Designing a minibinder against a bacterial DUF5615 family PIN-like protein

Target sequence: MKFLIDECLSPDLVAIARRKGFYESTHITWLGLQSASDWTIVPRAVEDGYVIVTNNTTDFTSLVERETIHAGLVCLNIEPAHMSLNSQKCLFEYALEQLQGEEPINEVLDITLTDKGIRAVRYEWPSRS

Starting binder: QEPELITEERAPPRADDVVVLPIRRRYRYRNGRRRTETTFYFRPADADDDDSLDEDDYSEYSLNENDYILPVFLEAARYFDRLFQ

Predicted complex (target, then binder):
Amino acid sequence: MKFLIDECLSPDLVAIARRKGFYESTHITWLGLQSASDWTIVPRAVEDGYVIVTNNTTDFTSLVERETIHAGLVCLNIEPAHMSLNSQKCLFEYALEQLQGEEPINEVLDITLTDKGIRAVRYEWPSRS
Amino acid sequence: QEPELITEERAPPRADDVVVLPIRRRYRYRNGRRRTETTFYFRPADADDDDSLDEDDYSEYSLNENDYILPVFLEAARYFDRLFQ
């Protein structure tokens, strides 16, 4: 399992993933894709077998929906008032613990942090019978 | 058709600086698919939701408080998951 950390999230999340044994994990900027659109990033990430980690749930869920199979999508939705390196690390650590080293094929793990609390939702996506 | 299963529990207090967070995990099954929703509440005074709050004076509440509670959240989450292994 390997993670691709979206541009708006800290590269320090890659260090967390690699410390957990996911050594092929990387950051968008390290692939030279920092100016690329999500339309370019998502198909490449899916083709290369990356679990995508993003703070943009709406755009990325719509894009992975177009794929026959994807390695998984982890969304860290952090309100701007709570955006920090610490909040990113804590939510990402929680996500890794929920995955238990198993690739979330065709699943979304959507974690939201607000001033009221944390909500984590996990589901198959796209929803197909 | 499998009925909706809802689990609602609180992390028990620990011996040190344990913060007791209300934790609710719900499983919904539809057409053989499972959707799991886990909610951690930062304010234990109201277990139902902030919709039951009397006032709109949230502006007095420090928005930075969540930074120090985040390590507590992880510990509470680990304890909760161990209970239901």
């Amino acid at each position: 399992m390997k993670f691709l950390i979206d541009e708006c999230l800290s590269p320090d999340l890659v260090a967390i993933a690699r410390r957990k044994g996911f050594y092929e994990s990387t950051h968008i900027t390290w692939l030279g894709l920092q100016s690329a659109s999500d339309w370019t990033i998502v198909p490449r990430a899916v083709e290369d077998g990356y679990v995508i980690v993003t703070n943009n749930t709406t755009d990325f869920t719509s894009l992975v929906e177009r794929e026959t199979i994807h390695a998984g999508l982890v969304c860290l939705n952090i309100e701007p008032a709570h955006m920090s390196l610490n909040s990113q690390k804590c939510l990402f650590e929680y996500a890794l613990e929920q995955l238990q080293g198993e690739e979330p094929i065709n699943e979304v793990l959507d974690i939201t942090l607000t001033d009221k609390g944390i909500r984590a939702v996990r589901y198959e996506w796209p929803s197909r019978s | 058709q499998e009925p909706e299963l809802i689990t609602e529990e609180r992390a028990p207090p620990r011996a040190d600086d344990v913060v007791v967070l209300p934790i609710r995990r719900r499983y919904r099954y539809r057409n053989g698919r499972r959707r799991t929703e886990t909610t951690f509440y930062f304010r234990p005074a109201d277990a139902d939701d902030d919709d039951s709050l009397d006032e709109d004076d949230y502006s007095e509440y420090s928005l930075n408080e969540n930074d120090y509670i985040l390590p507590v959240f992880l510990e509470a989450a680990r304890y909760f998951d161990r209970l239901f292994q």

All structures and effects on binding were predicted by computer, and none was measured.

Candidate 1. With R33F and F42G, predicted binding worsened greatly. Both positions lay in the binder's fourth strand. R33 had formed a salt bridge with target E124, while F42 had rested against target L113 and the stretch from D115 to I118. Phenylalanine cannot form a salt bridge and glycine has no side chain, so either edit could have been responsible. No reliable complex emerged, and the starting binder remained the working design.

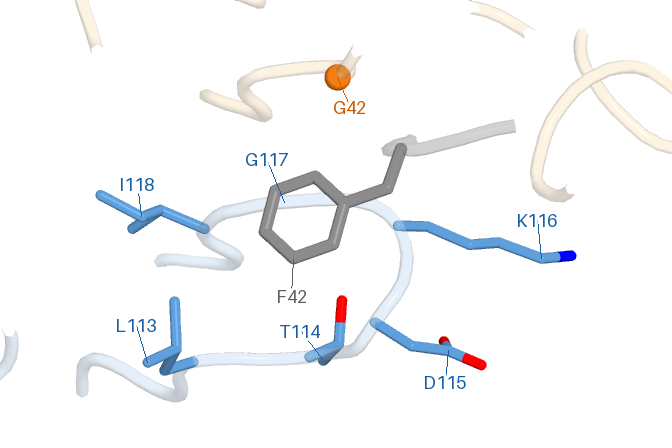
F42G near target L113 and D115 to I118, with the old side chain in gray, the new one in orange and target residues in blue. Each close-up shows one of several predicted models, with close polar atoms joined by dashes; only those that persist from model to model count as bonds in the text.

Candidate 2. E37D with D81E was predicted to be strongly unfavorable for binding. On the strand, the shorter D37 kept the salt bridge to target R119 but lost contact with target V121. On the binder's helix, the longer E81 lost the hydrogen bond to target Q98, and the whole binder shifted. Both edits preserved charge, which suggested that reach mattered at one or both positions. Neither was kept.

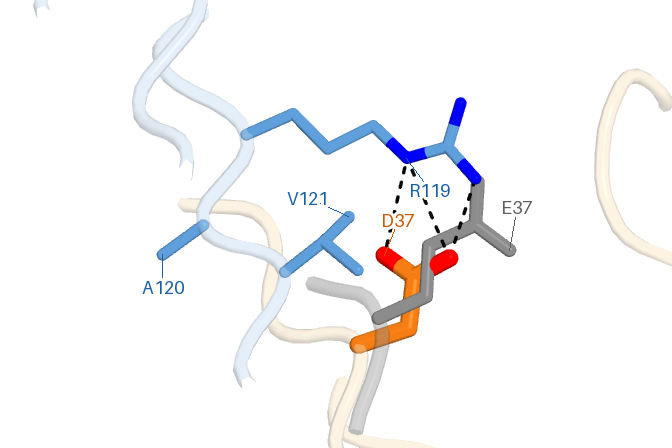
E37D beside target R119, A120 and V121.

Candidate 3. L70E was a large predicted loss for binding. From the helix, L70 had nestled against target N86, S87, C90 and L113. Glutamate probably demanded the burial of a charge in a partly nonpolar patch, and no dependable pose was found. As a lone edit, it showed directly that position 70 was sensitive. Leucine stayed.

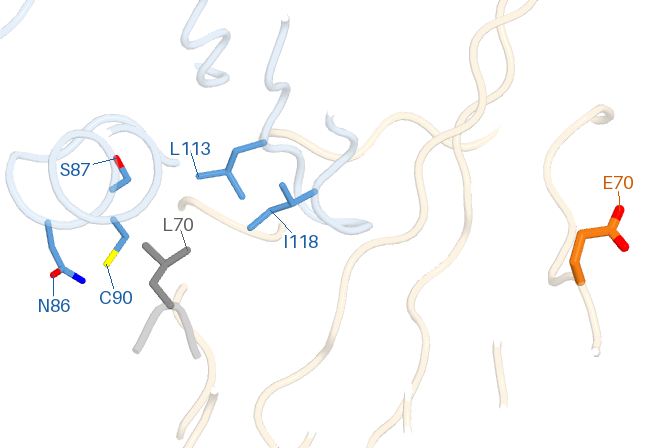
L70E near target N86, S87, C90 and L113, with the variant overlaid on the earlier design's pose.

Candidate 4. Next came F42E and D67R, and the predicted call was sharply reduced binding. Glutamate replaced a ring lying near target L113, I118 and the acidic D115, plausibly a poor setting for a negative charge. On the helix, D67 had only grazed target S84 and N86. The complex could not be modelled with confidence, the edits' effects could not be separated, and both were dropped.

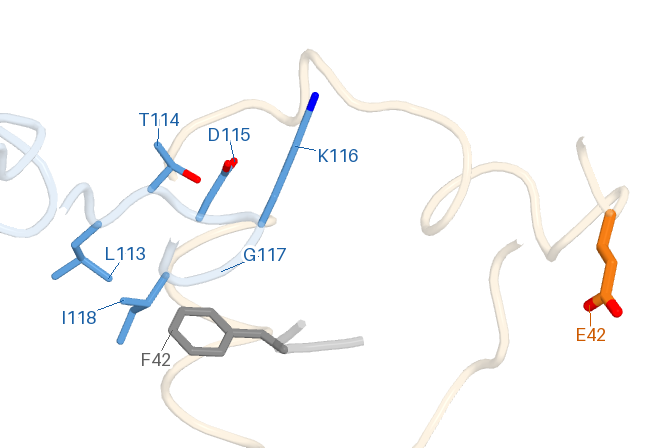
F42E near target L113, D115 and I118, with the variant overlaid on the earlier design's pose.

Candidate 5. Binding with N66L and A77S was predicted to improve. L66 gave up asparagine's hydrogen bond to target H82 but still lay against that residue. Further along the helix, S77 touched target Y94, as alanine had. The hydrogen bond was evidently dispensable, but the contacts did not reveal which edit helped. Both entered the working design.

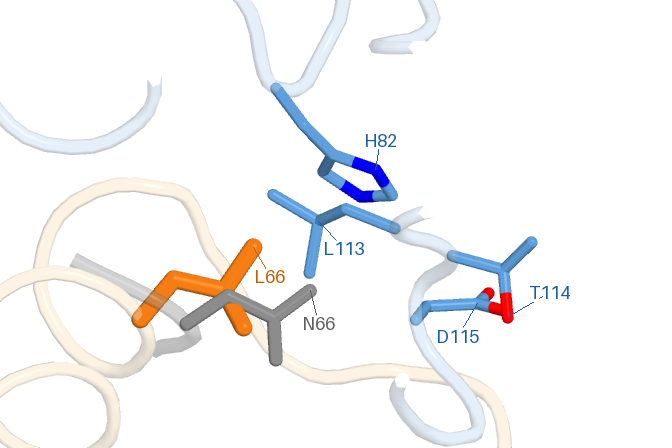
N66L with target H82, L113, T114 and D115.

Candidate 6. L63I was neutral for predicted binding. Isoleucine preserved this helix position's contact with target H82 and also reached S84, while binder R33 lost touch with target S127. The site appeared to accept either branching pattern in a nonpolar side chain of this size. The working design kept leucine.

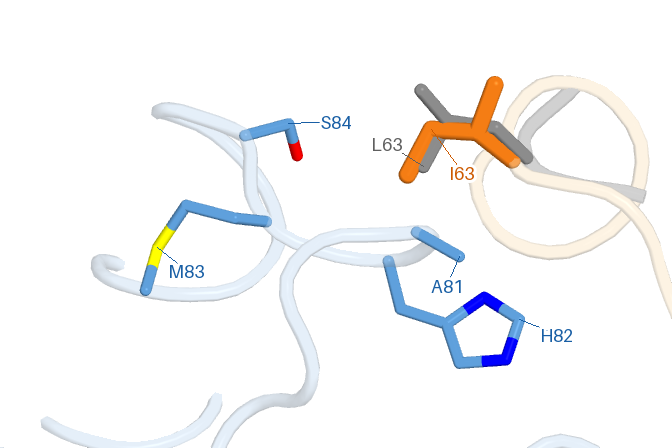
L63I beside target A81 to S84.

Candidate 7. F40K with L70A was a heavy loss for predicted binding. The strand's F40 had lain against target Y94 and I118, and the helix's L70 against target S87 and C90. Lysine brought charge to an aromatic and aliphatic surface, and alanine removed most of leucine's bulk. Either might explain why no credible pose was obtained. Both were discarded.

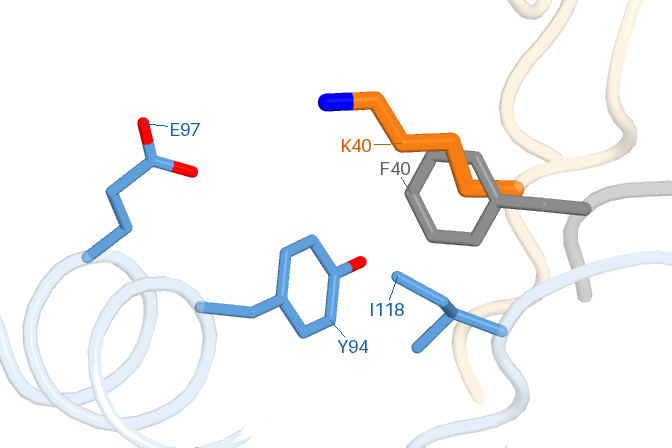
F40K near target Y94, E97 and I118.

Candidate 8. For R25Q and Y41N, the prediction was reduced binding. R25, in the binder's third strand, had hydrogen-bonded to target Q98, whereas the shorter glutamine made no lasting contact. Position 41 only brushed target K116, before and after. The lost bond was the visible difference, though removing tyrosine could also have affected the binder's own sheet. Neither edit was retained.

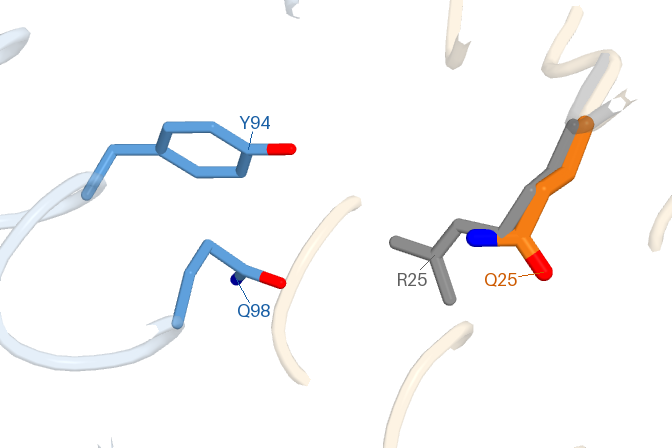
R25Q with target Y94 and Q98.

Candidate 9. Predicted binding held with L70M. Methionine kept the contacts with target S87 and C90 and extended to L91, L113 and I118. A flexible nonpolar chain seemed to suit the patch where glutamate had not, yet the wider contact brought no clear advantage. L70 remained in the working design.

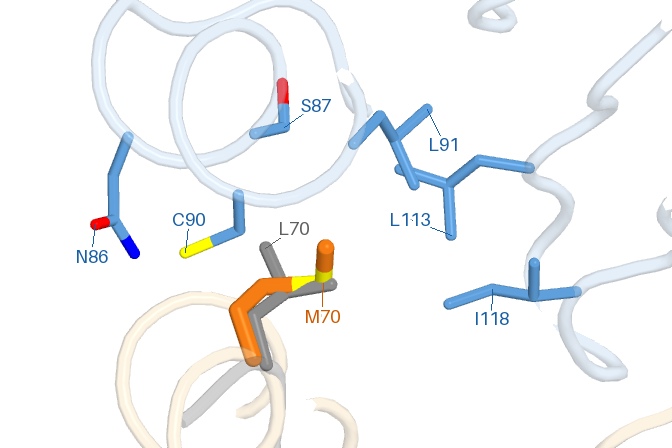
L70M among target S87, C90, L91, L113 and I118.

Candidate 10. F40D with D67N was computed to be highly unfavorable for binding. D40 kept the backbone hydrogen bond to target I118 and added a hydrogen bond to target Y94, but the ring's packing against I118 was gone. N67 bonded to target N86, as D67 had in the working design, and also to S84. The binder shifted, and its R33 lost the salt bridge to target E124. The new polar bonds probably could not replace a buried ring, although D67N may have contributed. Both edits were dropped.

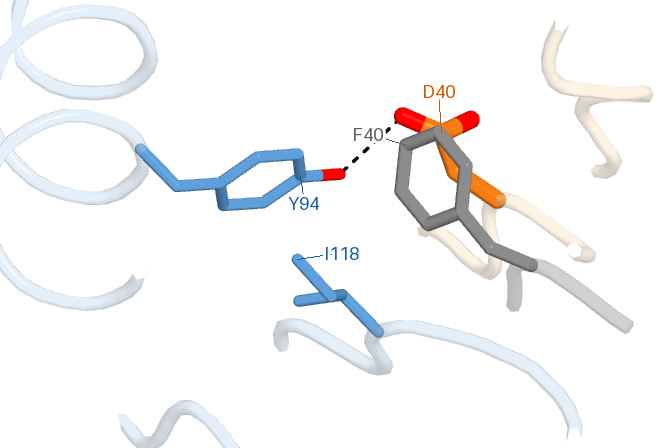
F40D beside target Y94 and I118.

Candidate 11. L70Y with R78H was a predicted loss for binding. Y70 touched target N86 and L113 as well as S87 and C90. Further along the helix, H78 replaced arginine's salt bridge to target E97 with a hydrogen bond. The weaker charge pairing or an awkward fit of the bulky tyrosine could each account for the result. The working design was unchanged.

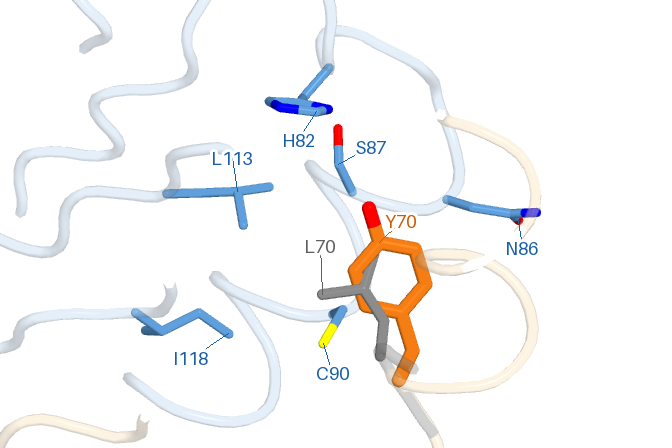
L70Y among target N86, S87, C90 and L113.

Candidate 12. The edits T7S and E75A followed, with a predicted call of enhanced binding. Neither position 7, in the first strand, nor position 75, in the helix, touched the target steadily before or after. Binder R33 even lost its salt bridge to target E124, so the contacts did not explain the gain. An effect on the binder's own fold was possible, since alanine favors helices. Both edits joined the working design.

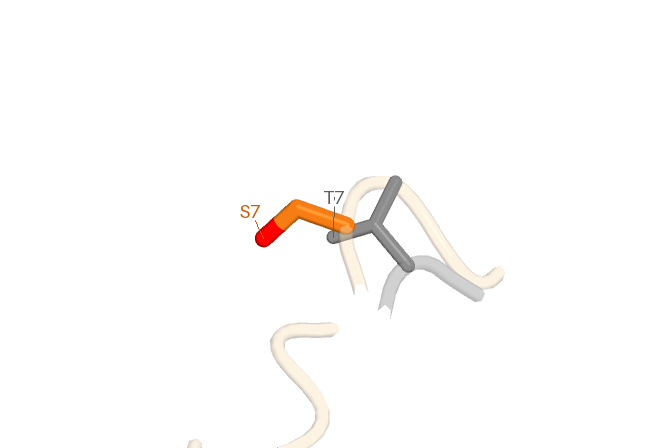
T7S, with no target residue close enough to be drawn.

Candidate 13. Binding with R33S and S77A was predicted to hold. S33 still touched target E124 but lost arginine's hydrogen bond to its backbone and the contact with target S127. A77 met target Y94 just as serine had. Unless the effects cancelled, neither the long arginine nor the serine hydroxyl was essential here. The working design kept R33 and S77.

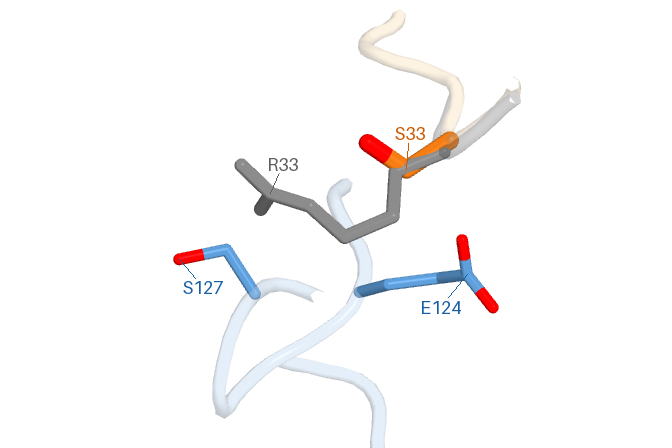
R33S with target E124 and S127.

Candidate 14. Y41R with E60D was predicted to be neutral for binding. Like tyrosine, R41 made only glancing contact with target K116. In a binder loop, D60 left a negative charge near target D115, as glutamate had. Little changed at either site, consistent with the outcome, and neither edit was carried forward.

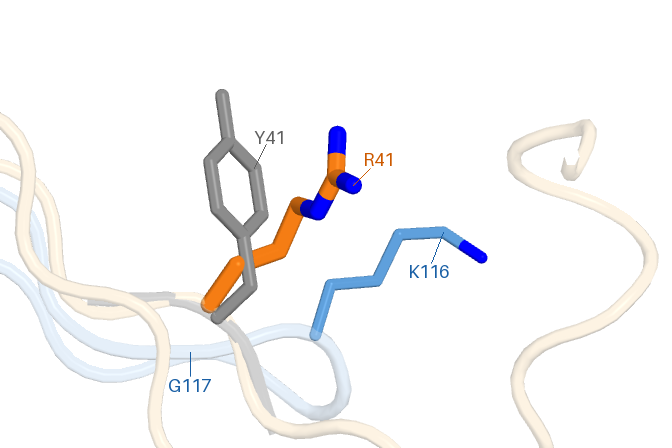
Y41R near target K116 and G117.

Candidate 15. L63F with L66D was binding-neutral in the prediction. F63 moved from target H82 to L113 and D115, forming a backbone hydrogen bond with the latter. D66 stayed against target H82 and hydrogen-bonded to it. Meanwhile, binder F42 lost its contacts with target L113 and K116. Gains and losses may have balanced, and position 66 did not appear to require a nonpolar residue. Neither edit was adopted.

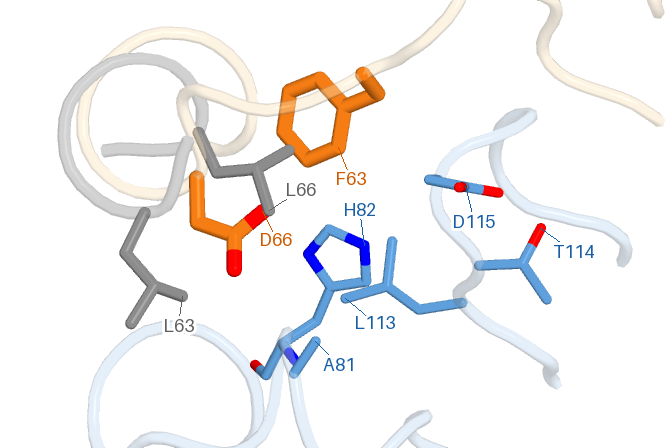
L63F and L66D near target H82, L113 and D115, with the old binder overlaid on the new pose.

Candidate 16. F42H was examined alone, and predicted binding was essentially unchanged. Histidine kept the backbone hydrogen bond to target K116 but lost phenylalanine's packing against target L113 and K116 to I118. Binder T39, F40 and Y41 gained contacts, perhaps in compensation. Phenylalanine itself was therefore not required, though this did not show whether glycine or glutamate alone would be tolerated. F42 stayed.

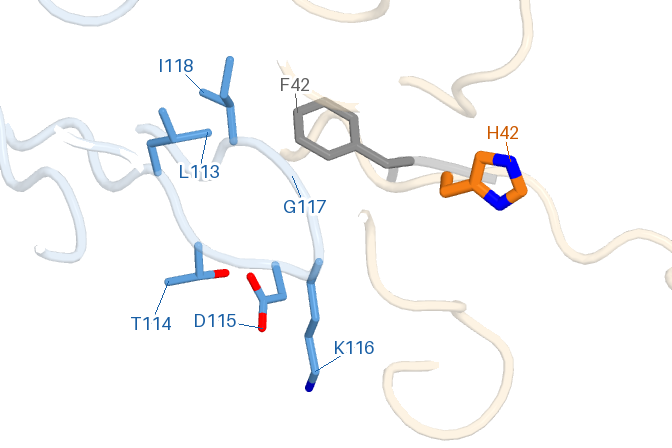
F42H near target L113 and D115 to I118.

Candidate 17. Predicted binding improved with P13I. Position 13, in the second strand, had no stable target contact with either residue. Elsewhere, binder E60 came against target K116, and binder Y61 formed hydrogen bonds to the backbone of target T114 and D115, while binder F42 let go of target L113 and K116. Isoleucine suits a strand better than proline and may have let the binder settle differently, an indirect effect at most. The edit was kept.

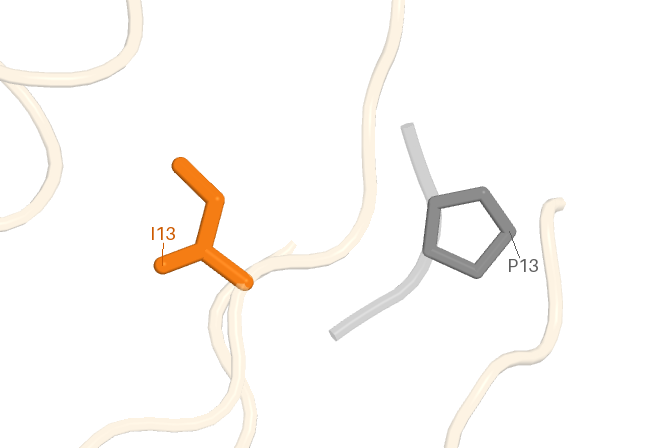
P13I, with the old binder overlaid on the new pose and no target residue close enough to be drawn.

Candidate 17 was the best design overall. It carried T7S, P13I, N66L, E75A and A77S, had a confidently modelled interface, and was predicted to bind far better than the starting binder.

Final binder: QEPELISEERAPIRADDVVVLPIRRRYRYRNGRRRTETTFYFRPADADDDDSLDEDDYSEYSLNELDYILPVFLAASRYFDRLFQ

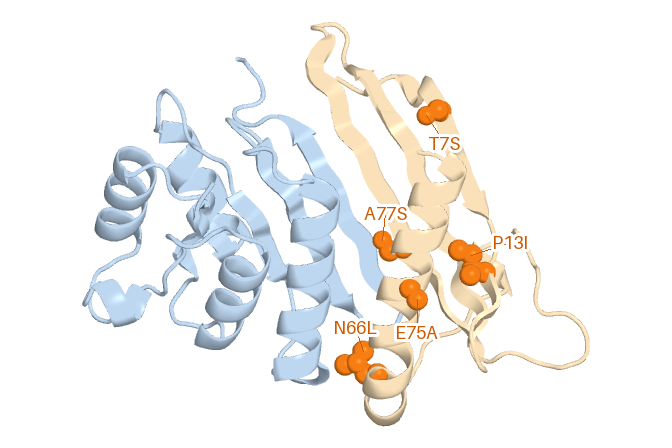
The whole final complex, with the target in pale blue, the binder in pale orange and side chains that differ from the start as orange spheres.

For this target, the predictions favored a binder strand paired with the target's strand, and a helix alongside. Binder T36, T38 and F40 made backbone hydrogen bonds to target R122, A120 and I118, and the loop residue Y61 added bonds at target T114 and D115. The nonpolar center comprised binder F40 and F73 against target Y94 and I118, L74 against C90 and Y94, and L70 against S87 and C90. Position 70 accepted leucine or methionine and position 42 phenylalanine or histidine, while F73 and L74 were never varied. Around this center, the favored designs kept binder E37 paired with target R119, R78 with E93 and E97, and D81 with Q98, although none of these was tested alone.

The predictions argued most clearly against glutamate at binder position 70. On the weaker evidence of paired edits, they also disfavored charge at 40, glycine or glutamate at 42, alanine or tyrosine at 70, and changes to the polar side chains at 25, 37, 78 and 81. Positions 63 and 66, near target H82, were more permissive, and alanine or serine served at 77. Added contacts did not reliably help, and some gains came from positions away from the target, so the predictions favored preserving the nonpolar center while exploring the scaffold that held it in place.